The target is a thioesterase domain-containing protein, possibly a single domain of it: MTEDALAYVQRRGLGALAEKMAIEMLEFTIERAVARMPVAGNTQPADLLHGGAYMVLGESLGSMSANLHAGEGRLAVGIEINASHTRSATSGYVTGVCTPIHLGRTLTTHEIAVTDDQGRHCSTIRITNLIKER

The starting binder was a nanobody, numbered sequentially along its chain: QVQLVESGGGVVQPGRSLRLSCAASGFTSSIVEMGWYRQAPGKQRELVASIATRLGTTNYADSVKGRFTISRDNSKNTMYLQMNSLKPEDTAVYYCATLVVIGRTVRKYWGQGTQVTVSS

Modelled complex:
Amino acid sequence: MTEDALAYVQRRGLGALAEKMAIEMLEFTIERAVARMPVAGNTQPADLLHGGAYMVLGESLGSMSANLHAGEGRLAVGIEINASHTRSATSGYVTGVCTPIHLGRTLTTHEIAVTDDQGRHCSTIRITNLIKER
Amino acid sequence: QVQLVESGGGVVQPGRSLRLSCAASGFTSSIVEMGWYRQAPGKQRELVASIATRLGTTNYADSVKGRFTISRDNSKNTMYLQMNSLKPEDTAVYYCATLVVIGRTVRKYWGQGTQVTVSS
Repeated sequence: MTEDALAYVQRRGLGALAEKMAIEMLEFTIERAVARMPVAGNTQPADLLHGGAYMVLGESLGSMSANLHAGEGRLAVGIEINASHTRSATSGYVTGVCTPIHLGRTLTTHEIAVTDDQGRHCSTIRITNLIKER
Repeated sequence: QVQLVESGGGVVQPGRSLRLSCAASGFTSSIVEMGWYRQAPGKQRELVASIATRLGTTNYADSVKGRFTISRDNSKNTMYLQMNSLKPEDTAVYYCATLVVIGRTVRKYWGQGTQVTVSS
């Protein structure tokens, strides 16, 4: 399973936006995906991690996880994402842990908990993906 | 209860090599990343190299690409940083760090650091 997920990550990648934001996948299985993102380069005008950057991190994790579930011949398309950002991050990295809420044939829902380098909770994100035939 | 012990630091001339080691012990939860950070006097701590423990992917600071190599020995839970072609600007205290998933969050652990000095 880990080697299949590794091959998937290597083949698909996270895409140009995630690369510009220096998002790095650290663990990737059906049950859990983990990625981190630097605060540097992803800040809003007051030098806090941008609220939208949390959303890109969550979208990247959720989309990859849903596509792993969808398998070959199908794809997952994000149709809804929401978040509550409850703590700012000013330096270092934030890390998202993505776990499934629901893995269906047609829809998936994942939750992403984002924490800072001190282990403090920064954001709760939920994303829904639609599974379609390719 | 968890420990990270760095070793291999020292004083070397420019152009020479060093190999840092980090032994991790006492971890009961999943380590998802191991990495090396460094801090020079008067500077902020910066990431040098990291390796994702399950995916095997590595990341390097631009200033060390092509010169430093991070590697890992799963059987001993030990991480290494091979530092070739050392320059005076590589002088810093080098810290080992691990990122551990605990429940739905992560926690970062740090070693005490080992000094690397590059000078003639």

All structures, gains, losses and neutral results described here were computed rather than measured.

## Trial 1: S50Q and L99E

Substituting S50Q in CDR2 and L99E in CDR3 was predicted to weaken binding greatly against the starting design, which remained the baseline. Binder S50 had hydrogen-bonded to target R36, while L99 had grazed target L26 and T95. The variant could not be placed reliably, so its contacts were unknown. A charge beside that leucine may have been costly.

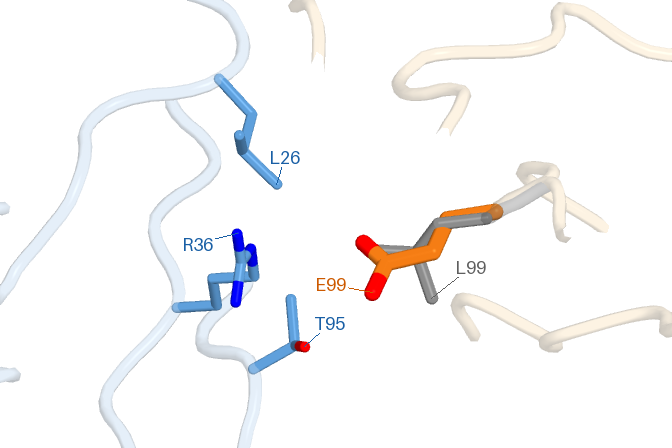
L99E overlaid on the baseline pose near target L26, R36 and T95, with the old side chain gray, the new one orange and target residues blue. Here and below, any dashes link polar atoms that lie close in one sampled model; a bond that most other predictions lack is treated as absent in the text.

## Trial 2: R104S and T105V

With R104S and T105V, predicted affinity was far lower. Binder R104 had formed a salt bridge with target E111, and T105 had rested against target T115. No dependable pose emerged, but serine cannot replace the charge pair, a plausible source of the loss.

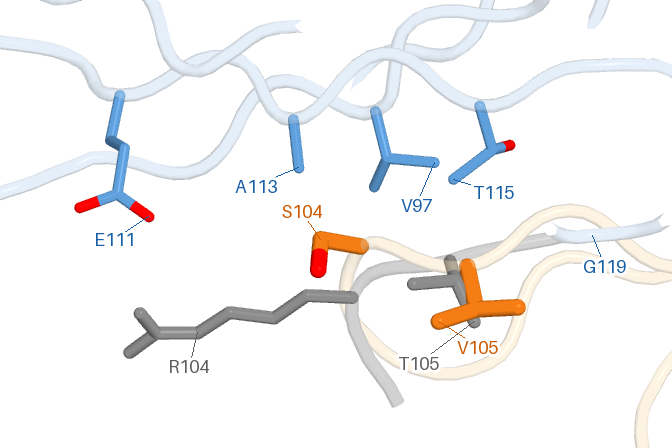
R104S and T105V overlaid on the baseline pose near target E111 and T115.

## Trial 3: E33L and L55V

The modelled interface improved with E33L in CDR1 and L55V in CDR2, and both entered the baseline. Binder E33 had formed a salt bridge with target R36, but also lay against hydrophobic L26 and close to acidic E24. Leucine kept the packing on target L26 and R36 without the charge repulsion, which may have outweighed losing the bridge.

Binder V55 retained contact with target L6 and L26 but gave up M25. Elsewhere, binder R54 gained a salt bridge to target E27, and V101 reached target V34. Neither substitution was tested alone.

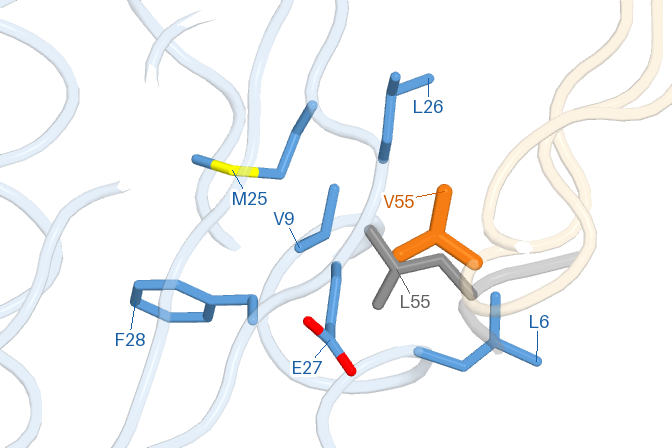
L55V near target L6, M25 and L26.

## Trial 4: G56A, G103A and T105L

The combination of G56A, G103A and T105L ranked far worse. Binder G56 had made no lasting contact, and G103 and T105 had only skimmed the target around V97. Those contacts did not explain the result, and the variant's placement was uncertain. Either glycine may have supported a loop shape that alanine disfavors.

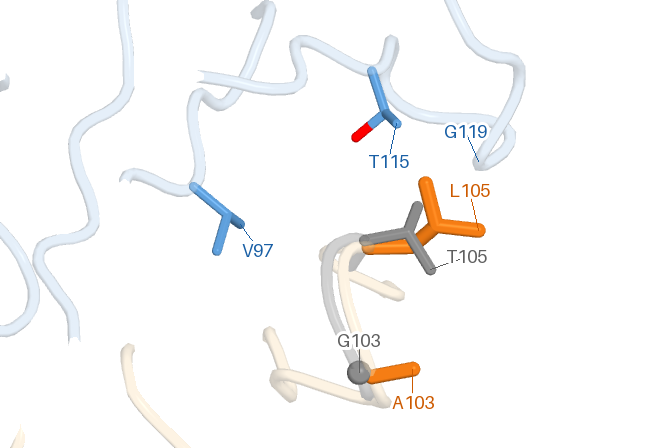
T105L and G103A overlaid on the baseline pose near target V97, T115 and G119.

## Trial 5: L33P

L33P alone had a strongly negative predicted effect. The leucine had packed against target L26 and R36, and no credible pose was found with proline. Proline has less reach and no backbone NH, so it could have disrupted both the packing and the local fold.

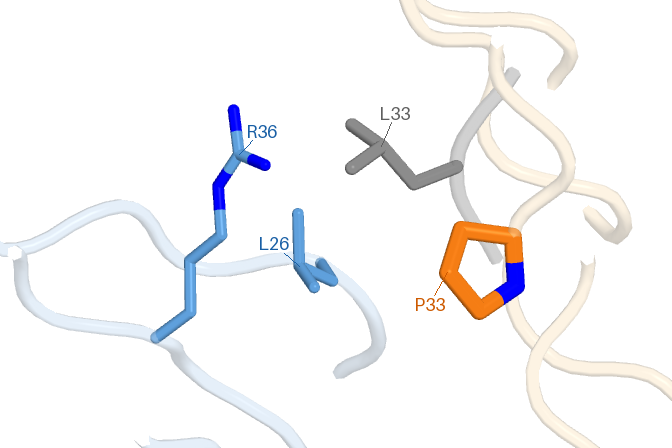
L33P beside target L26 and R36.

## Trial 6: T105L and V106I

Predicted affinity was much lower with T105L and V106I. Binder T105 had made only glancing contacts, whereas V106 had sat against T95 on a target strand. The extra carbon of isoleucine may have crowded that site, although the variant gave no reliable pose and T105L could also have contributed.

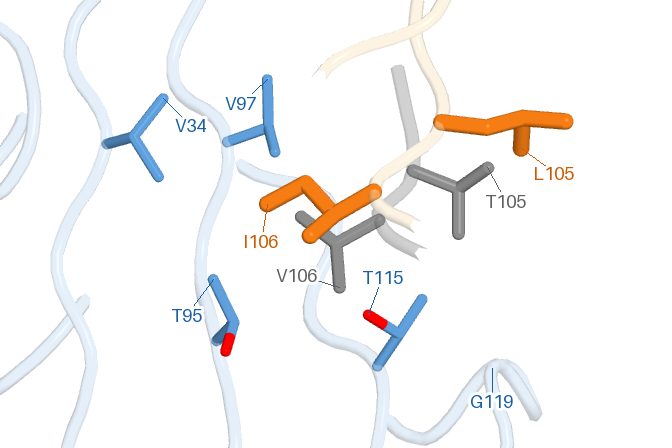
V106I and T105L overlaid on the baseline pose near target T95, V97 and T115.

## Trial 7: S50N

The single substitution S50N was predicted to weaken binding sharply. Serine had hydrogen-bonded to target R36, while the asparagine variant could not be positioned with confidence. Since both side chains can form hydrogen bonds, size and geometry probably mattered beyond polarity.

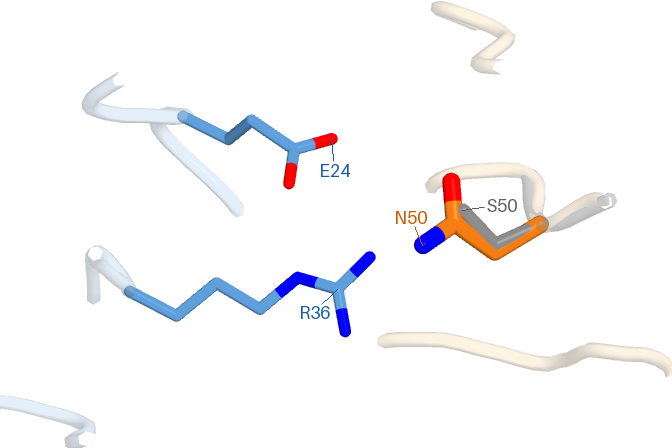
S50N overlaid on the baseline pose near target E24 and R36.

## Trial 8: K108Y

K108Y was predicted to strengthen binding and joined the baseline. Lysine had formed a salt bridge with D117 in a target loop. Tyrosine still packed against that aspartate and added a hydrogen bond to target R36, as did binder framework residue Y37.

A ring tipped with a hydroxyl can pack and hydrogen-bond at once. That apparently outweighed losing both the lysine's salt bridge and the one between binder R54 and target E27.

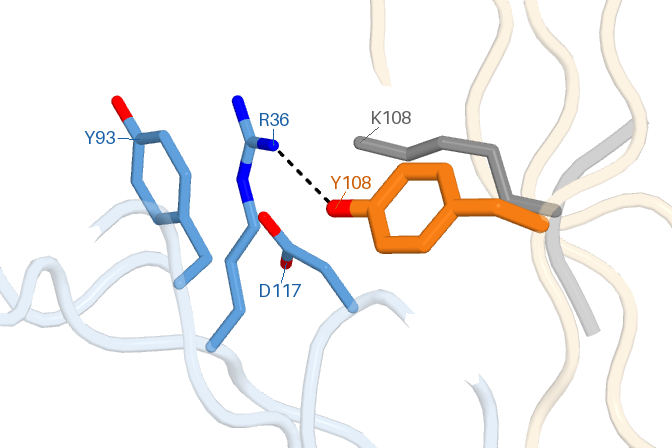
K108Y with target R36, Y93 and D117.

## Trial 9: L33R and S50D

Together, L33R and S50D ranked far worse. Both original residues had contacted target R36, with L33 also covering target L26. The new contacts could not be established. Arginine at binder position 33 may have repelled target R36, despite the potentially complementary aspartate at 50.

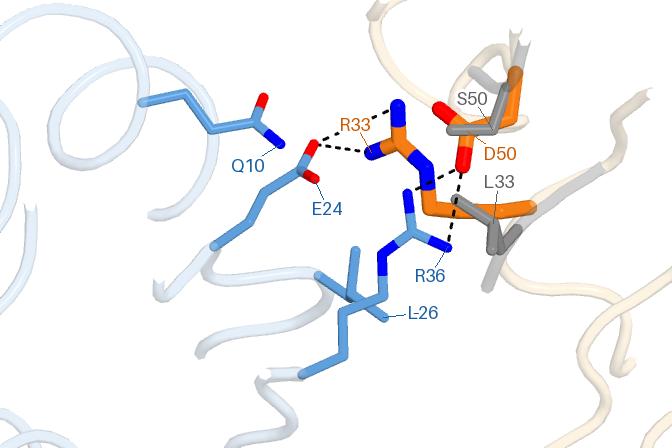
L33R and S50D near target E24, L26 and R36.

## Trial 10: V101Q, G103M and T105M

The predicted effect of V101Q, G103M and T105M was strongly negative. Binder V101 had nestled among target R32, V34 and V97, while the other two made only light contact. No trustworthy pose resulted. A polar amide may have suited that largely nonpolar patch poorly, and the methionines added bulk.

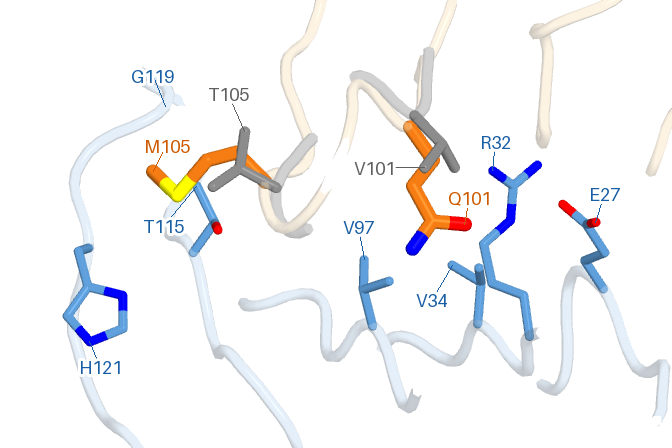
V101Q and T105M overlaid on the baseline pose near target R32, V34, V97 and T115.

## Trial 11: S50D, R54V and V106Q

With S50D, R54V and V106Q, the modelled interface deteriorated. Binder D50 replaced a hydrogen bond to target R36 with a salt bridge, and position 54 switched from target E27 to L6. Binder Q106 kept valine's packing partners and added hydrogen bonds to target T115 and the T95 backbone.

However, binder A52 and V55 both left target L26, and Y37 lost its bond to target R36. The added polar contacts seemingly did not compensate.

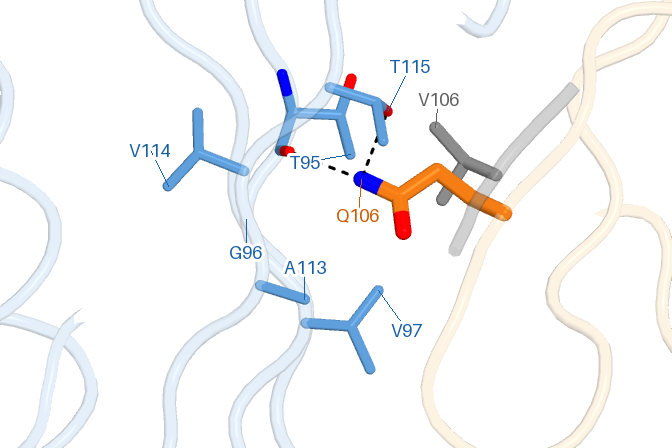
V106Q near target T95, V97 and T115.

## Trial 12: L33Y, R54K and T105Q

Predicted affinity was essentially unchanged by L33Y, R54K and T105Q, so the baseline was retained. Binder Y33 preserved packing on target L26 and R36 and hydrogen-bonded to the latter, while binder S50 lost its own bond to that arginine. Binder K54 stayed against target E27, and Q105 had no persistent partner. Gains and losses may have cancelled.

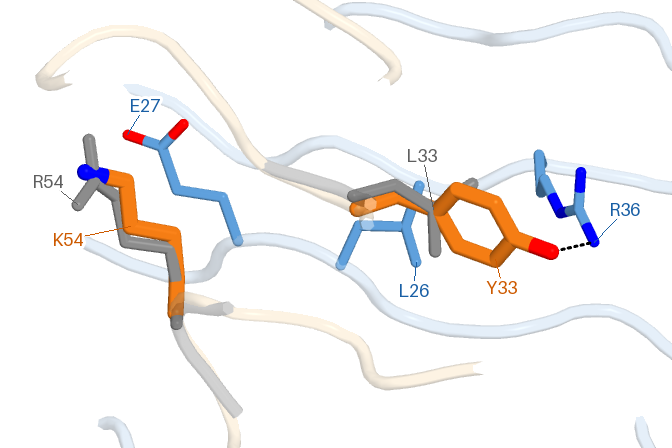
L33Y and R54K with target L26, E27 and R36.

## Trial 13: V106Y

On its own, V106Y ranked far worse. Valine had fitted against target T95 and T115, but the tyrosine variant had no convincing pose. The ring was probably too large for the space against these strands.

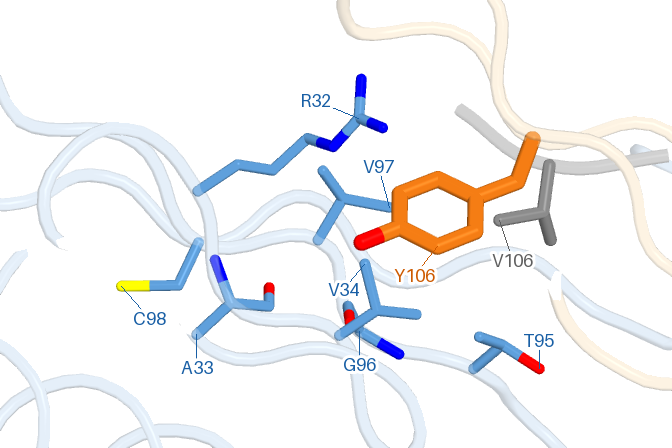
V106Y overlaid on the baseline pose near target V34, T95 and V97.

## Trial 14: T105Y, V106A and R107Q

Predicted affinity was higher with T105Y, V106A and R107Q, and all three were carried forward. Binder A106 still packed on target T95 and traded packing on T115 for a hydrogen bond from its own backbone. The smaller side chain may have let the loop approach more closely.

Binder Y105 made no consistent contact, and Q107 brushed target Q118 and G119, where arginine had found no steady partner. Binder R54 also regained its salt bridge to target E27. Credit belonged to the set as a whole.

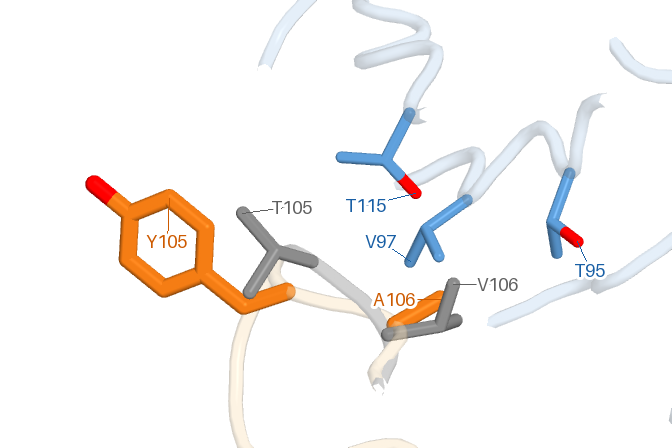
V106A and T105Y near target T95, V97 and T115.

## Trial 15: V32F and V101I

The modelled interface deteriorated markedly with V32F and V101I. Binder F32 kept contact with target E27 but lost L26, while I101 met the same residues as valine. Binder A52 and V55 also came away from target L26, and L99 from target T95. The added bulk may have displaced neighboring contacts.

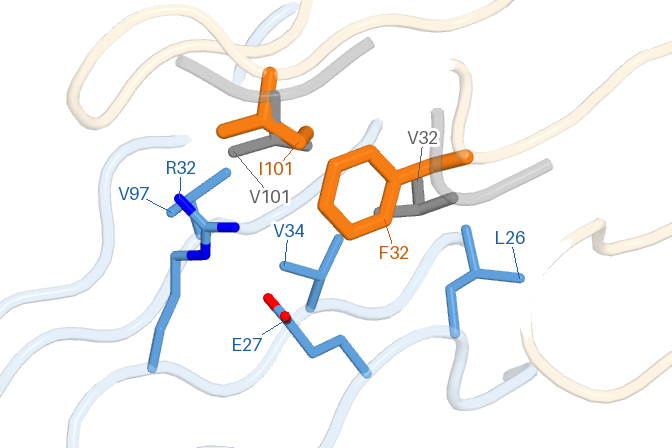
V101I and V32F with target L26, E27, R32, V34 and V97.

## Trial 16: S50Y, V55L and R104S

Combining S50Y, V55L and R104S was predicted to weaken binding substantially. Binder Y50 hydrogen-bonded to target E24 instead of R36 and packed on both, while L55 added target L6 and M25. Binder S104, however, lost the salt bridge to target E111. As in trial 2, that loss was a plausible cause but was not isolated.

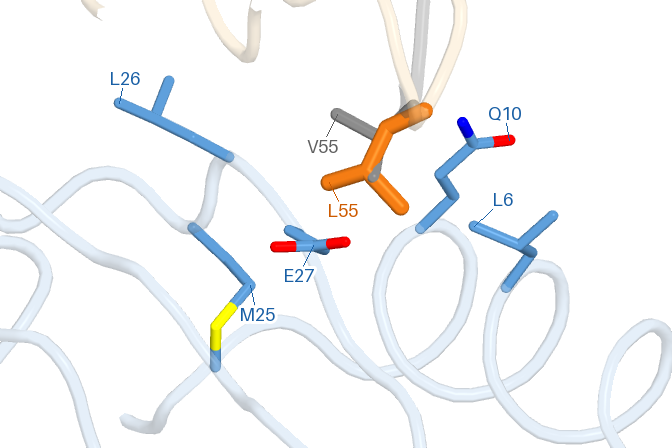
V55L near target L6, M25 and L26.

## Trial 17: S50M, L99V and V101Q

The variant carrying S50M, L99V and V101Q ranked far worse. In the baseline, these positions had engaged target R36, T95 and the patch around V34, respectively. The new pose was unreliable, but losing a hydroxyl, shortening the leucine and introducing a polar group could each have contributed.

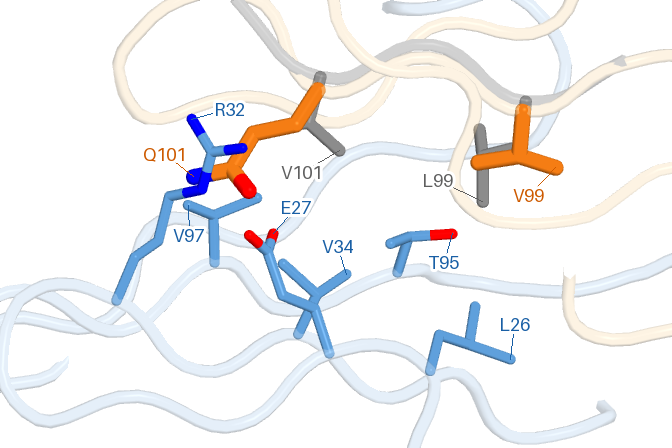
V101Q and L99V overlaid on the baseline pose near target R32, V34, T95 and V97.

## What the predictions favor

The best design came from trial 14 and ranked far better than the start, with a confidently modelled interface. It carried E33L, L55V, T105Y, V106A, R107Q and K108Y.

Final sequence: QVQLVESGGGVVQPGRSLRLSCAASGFTSSIVLMGWYRQAPGKQRELVASIATRVGTTNYADSVKGRFTISRDNSKNTMYLQMNSLKPEDTAVYYCATLVVIGRYAQYYWGQGTQVTVSS

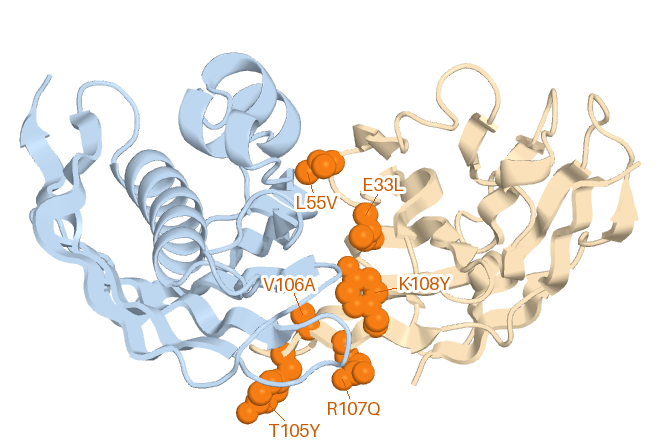
The final complex, with the target pale blue, the binder pale orange and side chains that differ from the start as orange spheres.

The predictions favor compact nonpolar side chains around target L26, supplied by binder V32, L33, A52 and V55, although tyrosine at 33 was tolerated in combination. Around target R36, they favor hydroxyl groups, from binder Y37, S50 and Y108. Binder R54 and R104 provide positive charges for target E27 and E111, and N59 hydrogen-bonds to target E24.

In CDR3, the preferred packing is modest in size: binder L99 and A106 against target T95, and V101 against target R32, V34 and V97. The clearest binder residues to avoid, each tested alone, are proline at 33, asparagine at 50 and tyrosine at 106. Combined substitutions also argue, less directly, against charge at 33, a large ring at 32, glutamine at 101 and removing the charge at 104.